# Fitting a nanobody to a mixed polar and nonpolar surface

This site on the ascorbate-specific PTS system EIIA component from Bacillales mixes hydrocarbon side chains with histidines, an arginine and exposed loop backbone. A binder has to cover nonpolar surface without leaving buried polar groups short of partners.

Target sequence: MSLEMLTEDKINVKEYVATWEEAIKVAAQPLLDQAYFNPSYVDAMIDSVYRHGPYIVIAPEIAIAHARPNGNVNKVGLSLLKLHRHIDFGEKSHYASLIFVFSAVDTHSHLDILQSLARILGDVTTVNRLMQSQNAAEIVSIIKGVEQR

Starting nanobody: DVQLVESGGGLVQPGGSLRLSCAASGFTFGLYDMGWFRQAPGKEREFIGAITFLGGTTYYADSEQGRFTISRDNSKNTLYLQMNSLRPEDTAVYYCAKTAFLNPNLYSEDEYDYWGQGTLVTVSS

Structure prediction before any mutation:
């Protein structure tokens, strides 16, 4: 199962956060706490939005935060912050309540994770179920259910 | 091998509309952000806009906002550019391009690793 690494301890469910920078930090925190990467990787993801704009918002309600590793990533990882109230990324057309953080050390693991995310997130029914989730266990159950079908 | 093939260019009158297509092959199209650029005779290539790999968010150059619409059909491996209210200044070769990584600087042509050969659009009476 391609998204098995997204375990309950990698998922935060919150009502809201104050800023989009905080959203990235909270989404990344489980991986940071487990040393998947050092703090400079979190800074790089935030700097990318400042430098390049909010294109980490890849569809309504969905953001995938990622930066190029530069000696600051130790493990392939995936984490998720699910917000009940979405956060704006500086513009009203760019908002998310599902904020994924993704780290990779090689090209192979990178593509496998992206393929799995694209399949899950490309299904509107699945996205709606994720957005209605109340806790991490529900999110894991939804993802496992889709992967098994 | 990655291939991007633009089509739909041609001669159009000022005020007219044109839809360009970009057929993609040799990579998993649905995993990459895609962009449109153009190059008028004697000028540098300029960014028109880009669309994320799920197709839910688009970005446009300030000068092109409102007249052009980018879309994609991942089931057909095709990127589109709808151009309305065309002007003689839109005369250029139009290129589609594939990004190399997730979360690139979509406005910088250096972030795109493969390009089509281009399709000519001429806007003239």
């Amino acid at each position: 199962m391609s998204l098995e690494m997204l375990t309950e301890d990698k998922i935060n469910v919150k009502e809201y956060v104050a800023t989009w920078e905080e959203a990235i930090k909270v989404a990344a925190q489980p991986l940071l706490d487990q040393a998947y990467f050092n703090p400079s990787y979190v800074d790089a993801m935030i700097d990318s939005v400042y430098r390049h704009g909010p294109y980490i918002v890849i569809a309504p309600e969905i953001a995938i935060a990622h930066a190029r590793p530069n000696g600051n990533v130790n493990k392939v990882g995936l984490s998720l912050l699910k917000l009940h109230r979405h956060i704006d990324f500086g513009e009203k057309s760019h908002y998310a309540s599902l904020i994924f953080v993704f780290s990779a050390v090689d090209t192979h693991s990178h593509l496998d994770i992206l393929q799995s995310l694209a399949r899950i997130l490309g299904d509107v029914t699945t996205v709606n179920r994720l957005m209605q989730s109340q806790n991490a266990a529900e999110i894991v159950s939804i993802i496992k259910g889709v992967e098994q079908r | 091998d990655v291939q991007l093939v633009e089509s739909g260019g041609g001669l159009v009158q000022p005020g007219g509309s044109l839809r360009l297509s970009c057929a993609a092959s040799g990579f998993t199209f649905g995993l990459y952000d895609m962009g449109w650029f153009r190059q008028a005779p004697g000028k540098e290539r300029e960014f028109i806009g880009a669309i994320t790999f799920l197709g839910g968010t688009t970005y446009y150059a300030d000068s092109e906002q409102g007249r052009f619409t980018i879309s994609r059909d991942n089931s057909k491996n095709t990127l589109y550019l709808q151009m309305n209210s065309l002007r003689p200044e839109d005369t250029a070769v139009y290129y589609c391009a594939k990004t190399a990584f997730l979360n690139p600087n979509l406005y910088s042509e250096d972030e795109y690793d493969y390009w089509g050969q281009g399709t000519l659009v001429t806007v003239s009476s």

All structures and outcomes here are computed, and none is experimentally confirmed. Each candidate modifies the incumbent, the best design so far. Mutated residues belong to the nanobody and their contact partners to the target, with each chain numbered sequentially.

## Gly56Lys + Pro104Leu + Tyr107Glu

Gly56 in CDR2 grazes target Ile58, Ala59 and Pro60. In CDR3, Pro104 skims His52 and Tyr55, while Tyr107 has no steady partner.

The calculation favors this candidate, making it the incumbent. Lys56 rests on Ala59, Leu104 meets His66, Ala67 and Arg68, and Glu107 hydrogen-bonds to Tyr55. Any of these firmer contacts could contribute.

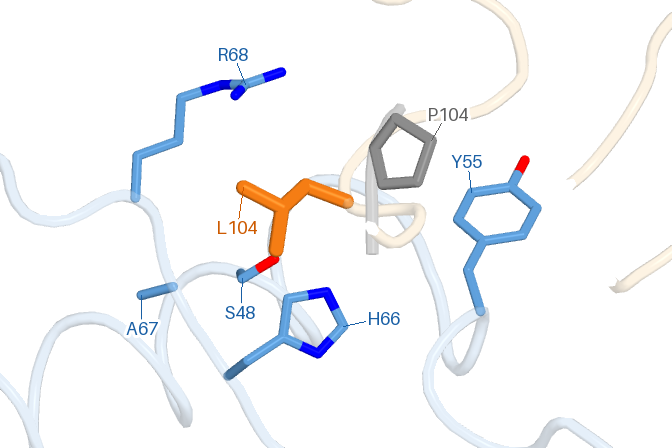
Pro104Leu, old side chain gray and new orange, with target residues including His66, Ala67 and Arg68 in blue. The close-ups each come from a single predicted structure, whose polar contacts are dashed; the description keeps to bonds found in a majority of the models.

## Leu102Glu + Asn105Ser + Leu106Trp

In CDR3, Leu102 sits against target His66, Phe102 and Leu114, its backbone hydrogen-bonded to His66. Asn105 hydrogen-bonds to His52, and Leu106 touches Tyr55.

These mutations are predicted to impair binding severely. Glu102 lies against Arg68 instead, Ser105 loses the hydrogen bond, and binder Leu104 leaves His66, although Trp106 retains Tyr55. A carboxylate probably suits leucine's largely nonpolar niche poorly.

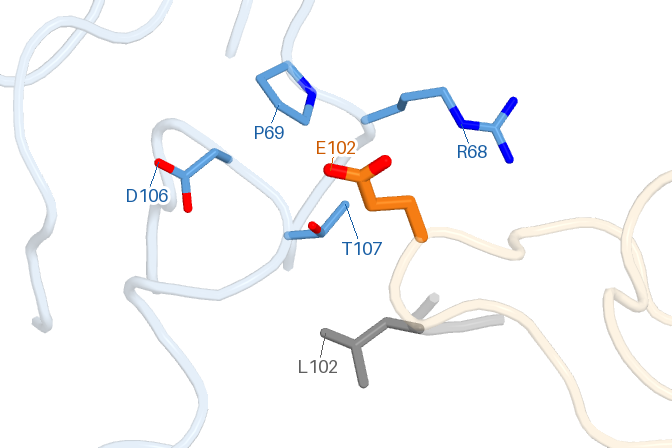
Leu102Glu near target Arg68, Pro69, Asp106 and Thr107, with the old binder laid onto the new pose.

## Leu54His + Leu106Tyr

Leu54 in CDR2 nestles among target Ile58, Ala118 and Leu121, while Leu106 leans on Tyr55.

A far weaker binder is expected, and no reliable bound arrangement emerges. Polar histidine may be a poor match for that hydrocarbon patch.

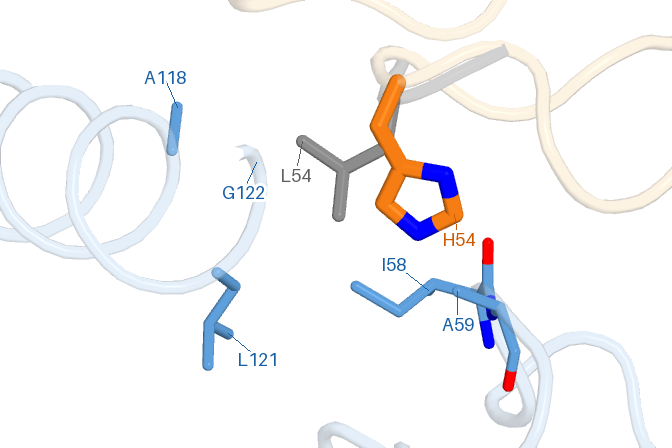
Leu54His laid onto the earlier pose, near target Ile58, Ala118 and Leu121.

## Leu104Lys + Leu106Met

Leu104 lies along target His66, Ala67 and Arg68, and Leu106 contacts Tyr55.

The pair is predicted to be harmful. Met106 keeps its partner, but Lys104 only brushes Tyr55 and His66, perhaps repelled by the positive Arg68.

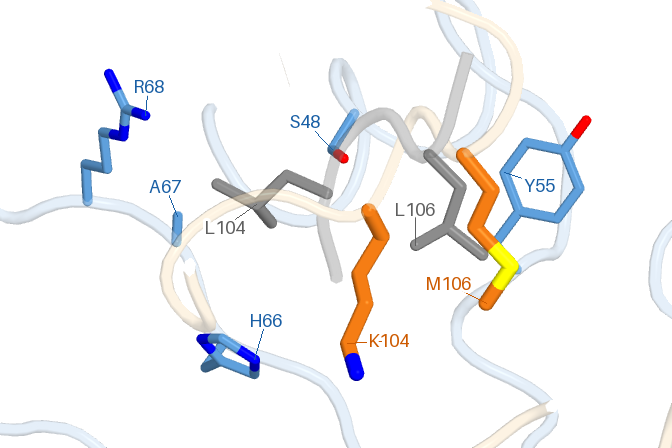
Leu104Lys + Leu106Met with target Tyr55, His66 and Arg68.

## Leu31Arg + Leu54Val + Leu102Gly

All three leucines reach one target helix: Leu31 in CDR1 at Leu114 and Gln115, Leu54 at Ala118 and Leu121, and Leu102 at Leu114.

This candidate is strongly disfavored by the calculation and cannot be placed confidently. Shrinking two nonpolar side chains and charging another plausibly costs too much packing.

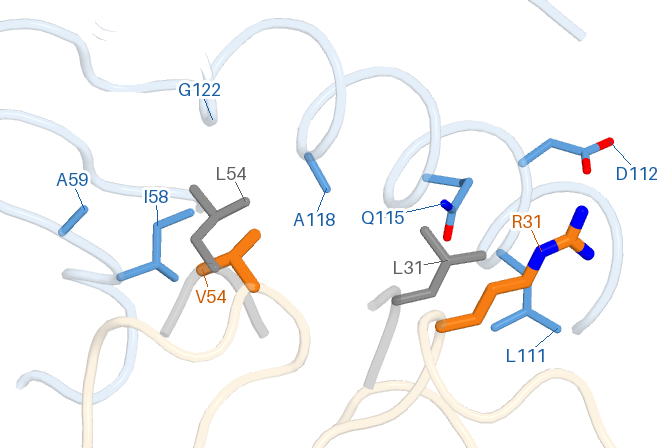
Leu54Val and Leu31Arg with target Ile58, Gln115 and Ala118.

## Leu104Ser + Glu107Gly

Leu104 covers the target loop from His66 to Arg68, and Glu107 hydrogen-bonds to Tyr55.

The change is predicted to be harmless but no real gain, so the incumbent stays. Both replacements make only glancing contact, suggesting that the larger side chains are dispensable.

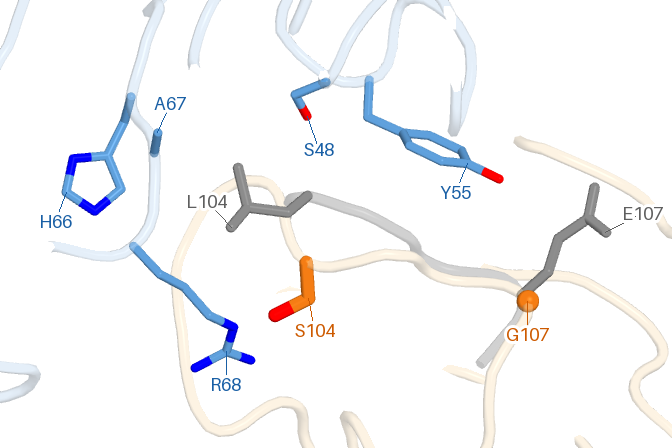
Leu104Ser + Glu107Gly with target Tyr55, His66 and Arg68.

## Gly30Trp + Asn103Asp

Gly30 in CDR1 just reaches target Ala118, and the backbone of Asn103 in CDR3 hydrogen-bonds to His66.

Predicted binding is greatly impaired, with no dependable pose. Tryptophan may not fit where glycine does, or aspartate's charge may unsettle CDR3.

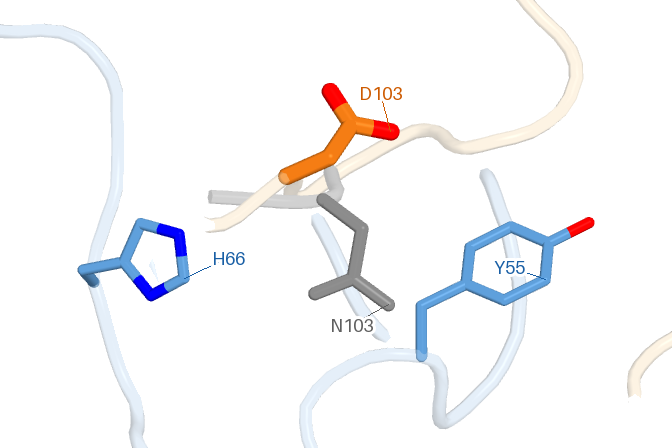
Asn103Asp with target Tyr55 and His66.

## Gly30Tyr + Leu31Asp

Gly30 grazes target Ala118, while Leu31 rests on Leu114 and Gln115.

The calculation heavily disfavors the pair. Tyr30 merely skims Ala118 and Arg119, and Asp31 keeps Gln115 but loses Leu114. Nonpolar contact appears to be surrendered for little return.

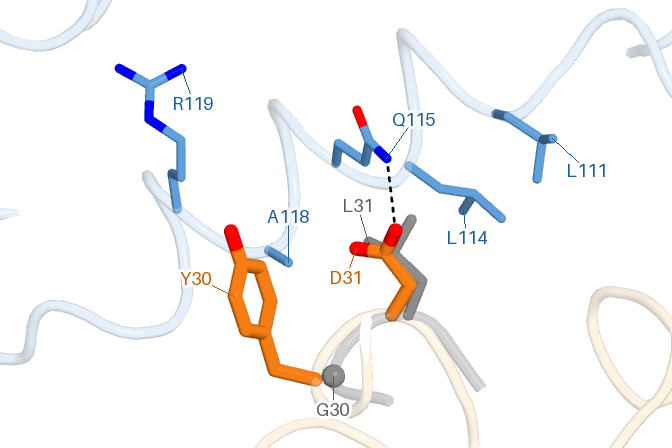
Gly30Tyr + Leu31Asp with target Leu114, Gln115, Ala118 and Arg119.

## Gly30Phe + Leu102Gln

Gly30 borders target Ala118, and Leu102 contacts target His66, Phe102 and Leu114.

This is expected to be a much weaker binder, and its placement is uncertain. Every aromatic tried at position 30 accompanies a large setback, hinting at limited room, though none is tested alone.

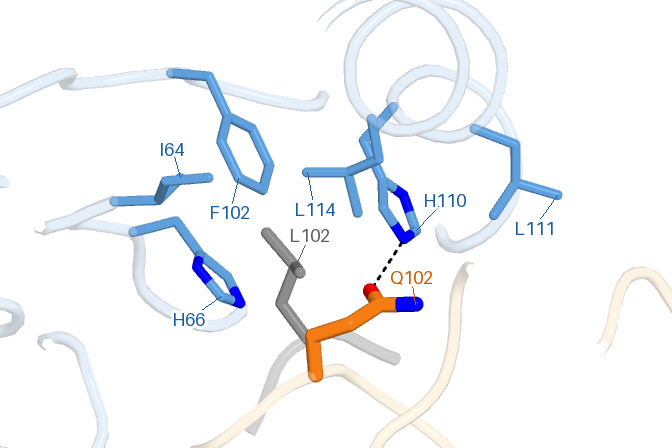
Leu102Gln with target His66, Phe102 and Leu114.

## Phe101Leu + Leu104Tyr + Glu111Arg

In CDR3, Phe101 touches target Thr107 and His110, Leu104 spans His66 to Arg68, and Glu111 forms a salt bridge with Arg68.

The trio is predicted to be very harmful and yields no trustworthy pose. Charge reversal is a likely contributor, turning attraction to Arg68 into repulsion.

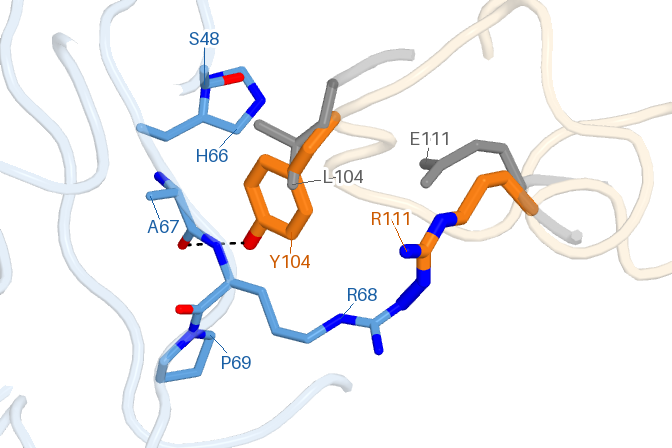
Leu104Tyr and Glu111Arg with target His66, Ala67 and Arg68.

## Thr58Ala + Leu102Phe

Thr58 in CDR2 has no lasting contact, while Leu102 sits among target His66, Phe102 and Leu114.

Binding is predicted to improve, and both mutations join the incumbent. The new phenylalanine meets His110, Ala58 remains without a partner, and binder Leu104 loses Arg68. Aromatic packing against histidine may help, though the two mutations' effects are not separated.

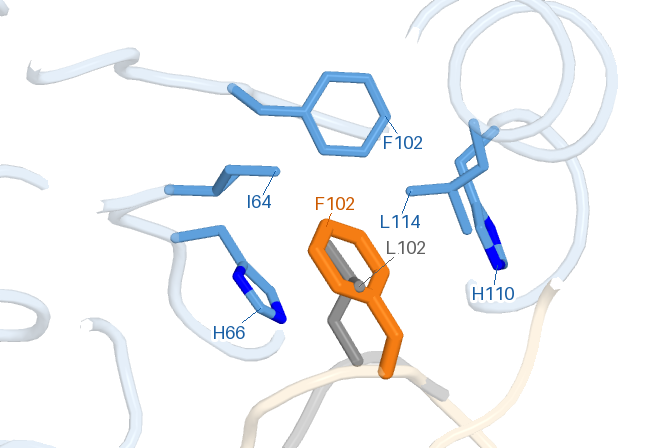
Leu102Phe with target His66, Phe102, His110 and Leu114.

## Thr52Leu + Thr57Tyr + Tyr59Met

These CDR2 residues hydrogen-bond to target backbone: Thr52 at Ile58, Thr57 at Ala59, and Tyr59 at Pro54 and Val57.

The calculation is roughly indifferent, leaving the incumbent in place. Those bonds disappear, as do some CDR3 contacts. However, Leu52 and Met59 touch Tyr55, while Tyr57 covers Val57 through Pro60 and His94 and hydrogen-bonds to the Ser93 backbone. The gains seem to offset the losses.

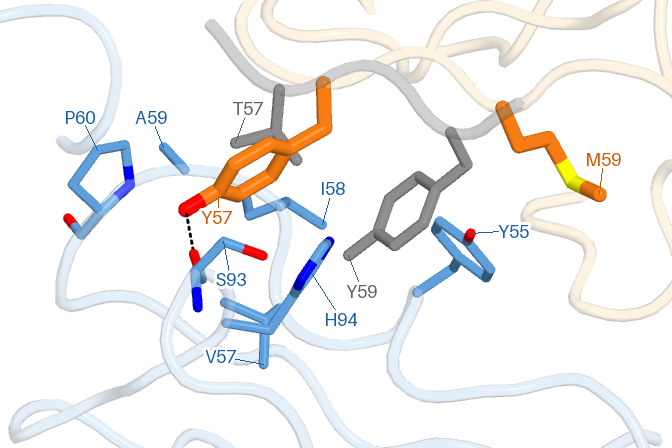
Thr57Tyr and Tyr59Met with target Tyr55, Val57, Ser93 and His94.

## Leu31Met + Asn105His

Leu31 now rests on target Gln115, and Asn105 hydrogen-bonds to His52.

The result is expected to be a weaker binder. Yet Met31 adds Leu111 and His105 preserves the hydrogen bond, so the contacts do not explain the decline.

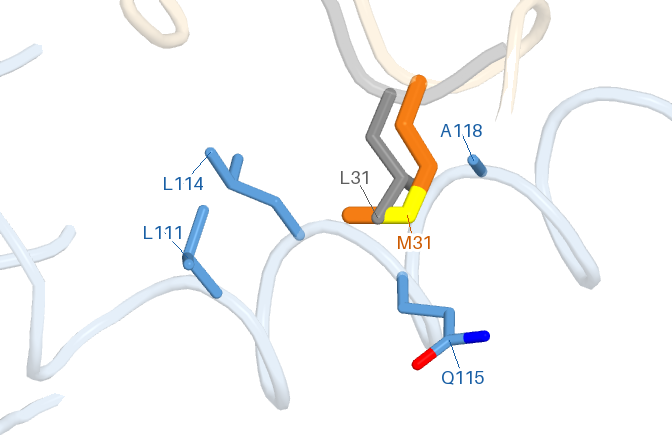
Leu31Met with target Leu111, Leu114 and Gln115.

## Leu54Tyr + Leu106Trp

Leu54 occupies the target patch of Ile58, Ala118 and Leu121, with Leu106 against Tyr55.

These mutations are predicted to impair binding sharply, leaving no credible pose. The rings may be too bulky at either position.

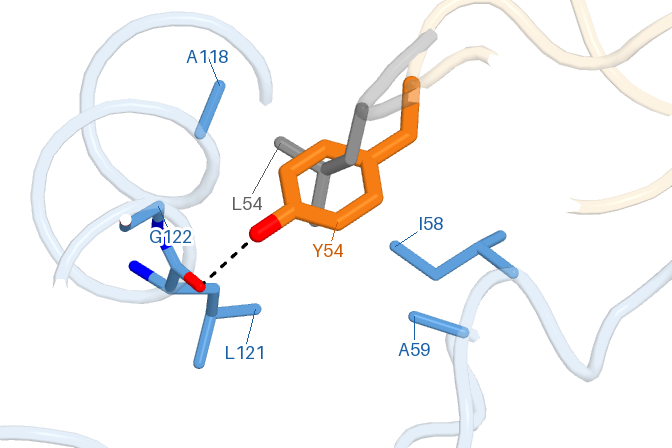
Leu54Tyr with target Ile58, Ala118 and Leu121.

## Thr52Trp + Phe101Gln

Thr52 touches target Ile58 and hydrogen-bonds to its backbone, while Phe101 contacts Thr107 and His110.

The candidate is disfavored by a wide margin in the calculation, its position unresolved. Since leucine is tolerated at 52 in another combination, tryptophan's bulk seems a likelier problem than the missing hydroxyl. Gln101 may also contribute.

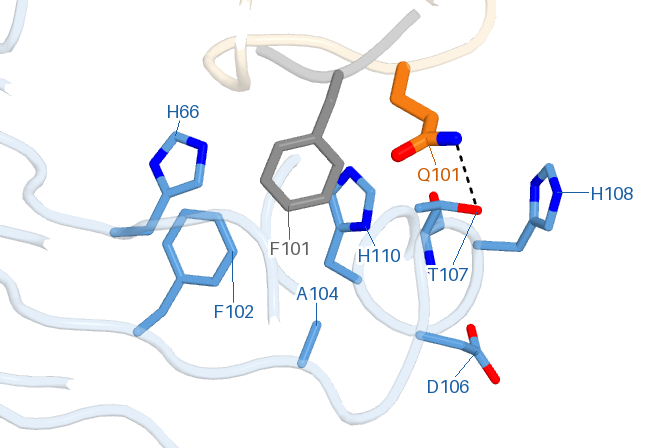
Phe101Gln with target Asp106, Thr107 and His110.

## Phe101Pro + Asn103Arg

Phe101 lies on target Thr107 and His110, and Asn103 now only brushes His66.

The pair is predicted to be helpful and is kept. Pro101 retains Thr107. Arg103 lies against Tyr55 and hydrogen-bonds to that residue's backbone, while its own backbone bonds to His66. Binder Leu104 trades His66 for Arg68, Asn105 gains Tyr55, and Thr57 loses its bond to Ala59. Arginine's reach and proline's rigidity may together seat CDR3 better.

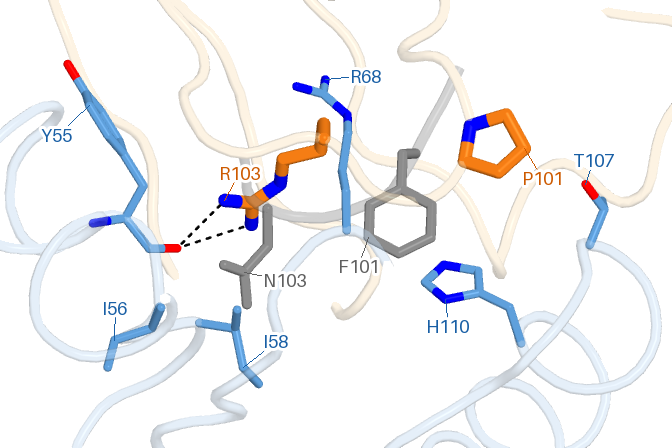
Phe101Pro + Asn103Arg near target Tyr55, Thr107 and His110, with the old binder laid onto the new pose.

## What the predictions favor

The best design carries Gly56Lys + Thr58Ala + Phe101Pro + Leu102Phe + Asn103Arg + Pro104Leu + Tyr107Glu. Its interface is confidently modelled, and it is expected to be a far stronger binder than the start.

Final nanobody: DVQLVESGGGLVQPGGSLRLSCAASGFTFGLYDMGWFRQAPGKEREFIGAITFLGKTAYYADSEQGRFTISRDNSKNTLYLQMNSLRPEDTAVYYCAKTAPFRLNLESEDEYDYWGQGTLVTVSS

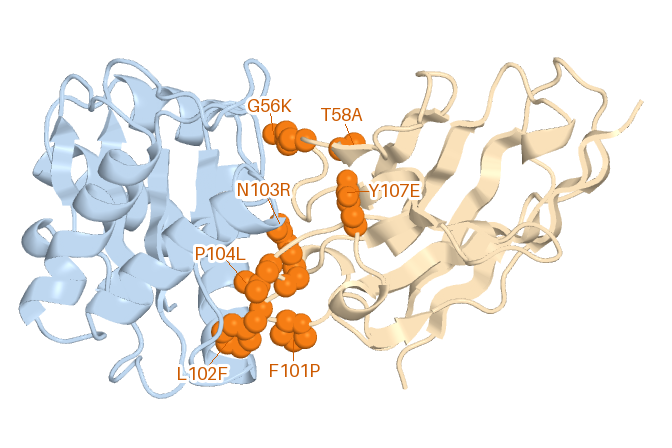
The final complex, target pale blue and binder pale orange, with side chains that differ from the start as orange spheres.

The predictions favor nonpolar cover for target Ile58 and the helix from Leu111 to Leu121, supplied by binder Leu31, Phe53 and Leu54. Binder Thr52 and Tyr59 hydrogen-bond to exposed target backbone, although a CDR2 with more packing fares similarly.

In CDR3, they favor an aromatic at 102 against target His110, proline at 101 paired with arginine at 103 reaching target Tyr55, asparagine at 105 for target His52, and an acid at 111 opposite target Arg68. Positions 104 and 107 tolerate small residues.

The disfavored combinations include aromatics at binder positions 30 or 106, charge at 31, replacements for Leu54, tryptophan at 52, polar residues or glycine at 102, and positive charge at 104 or 111. Because every candidate changes several residues, each preference remains an inference.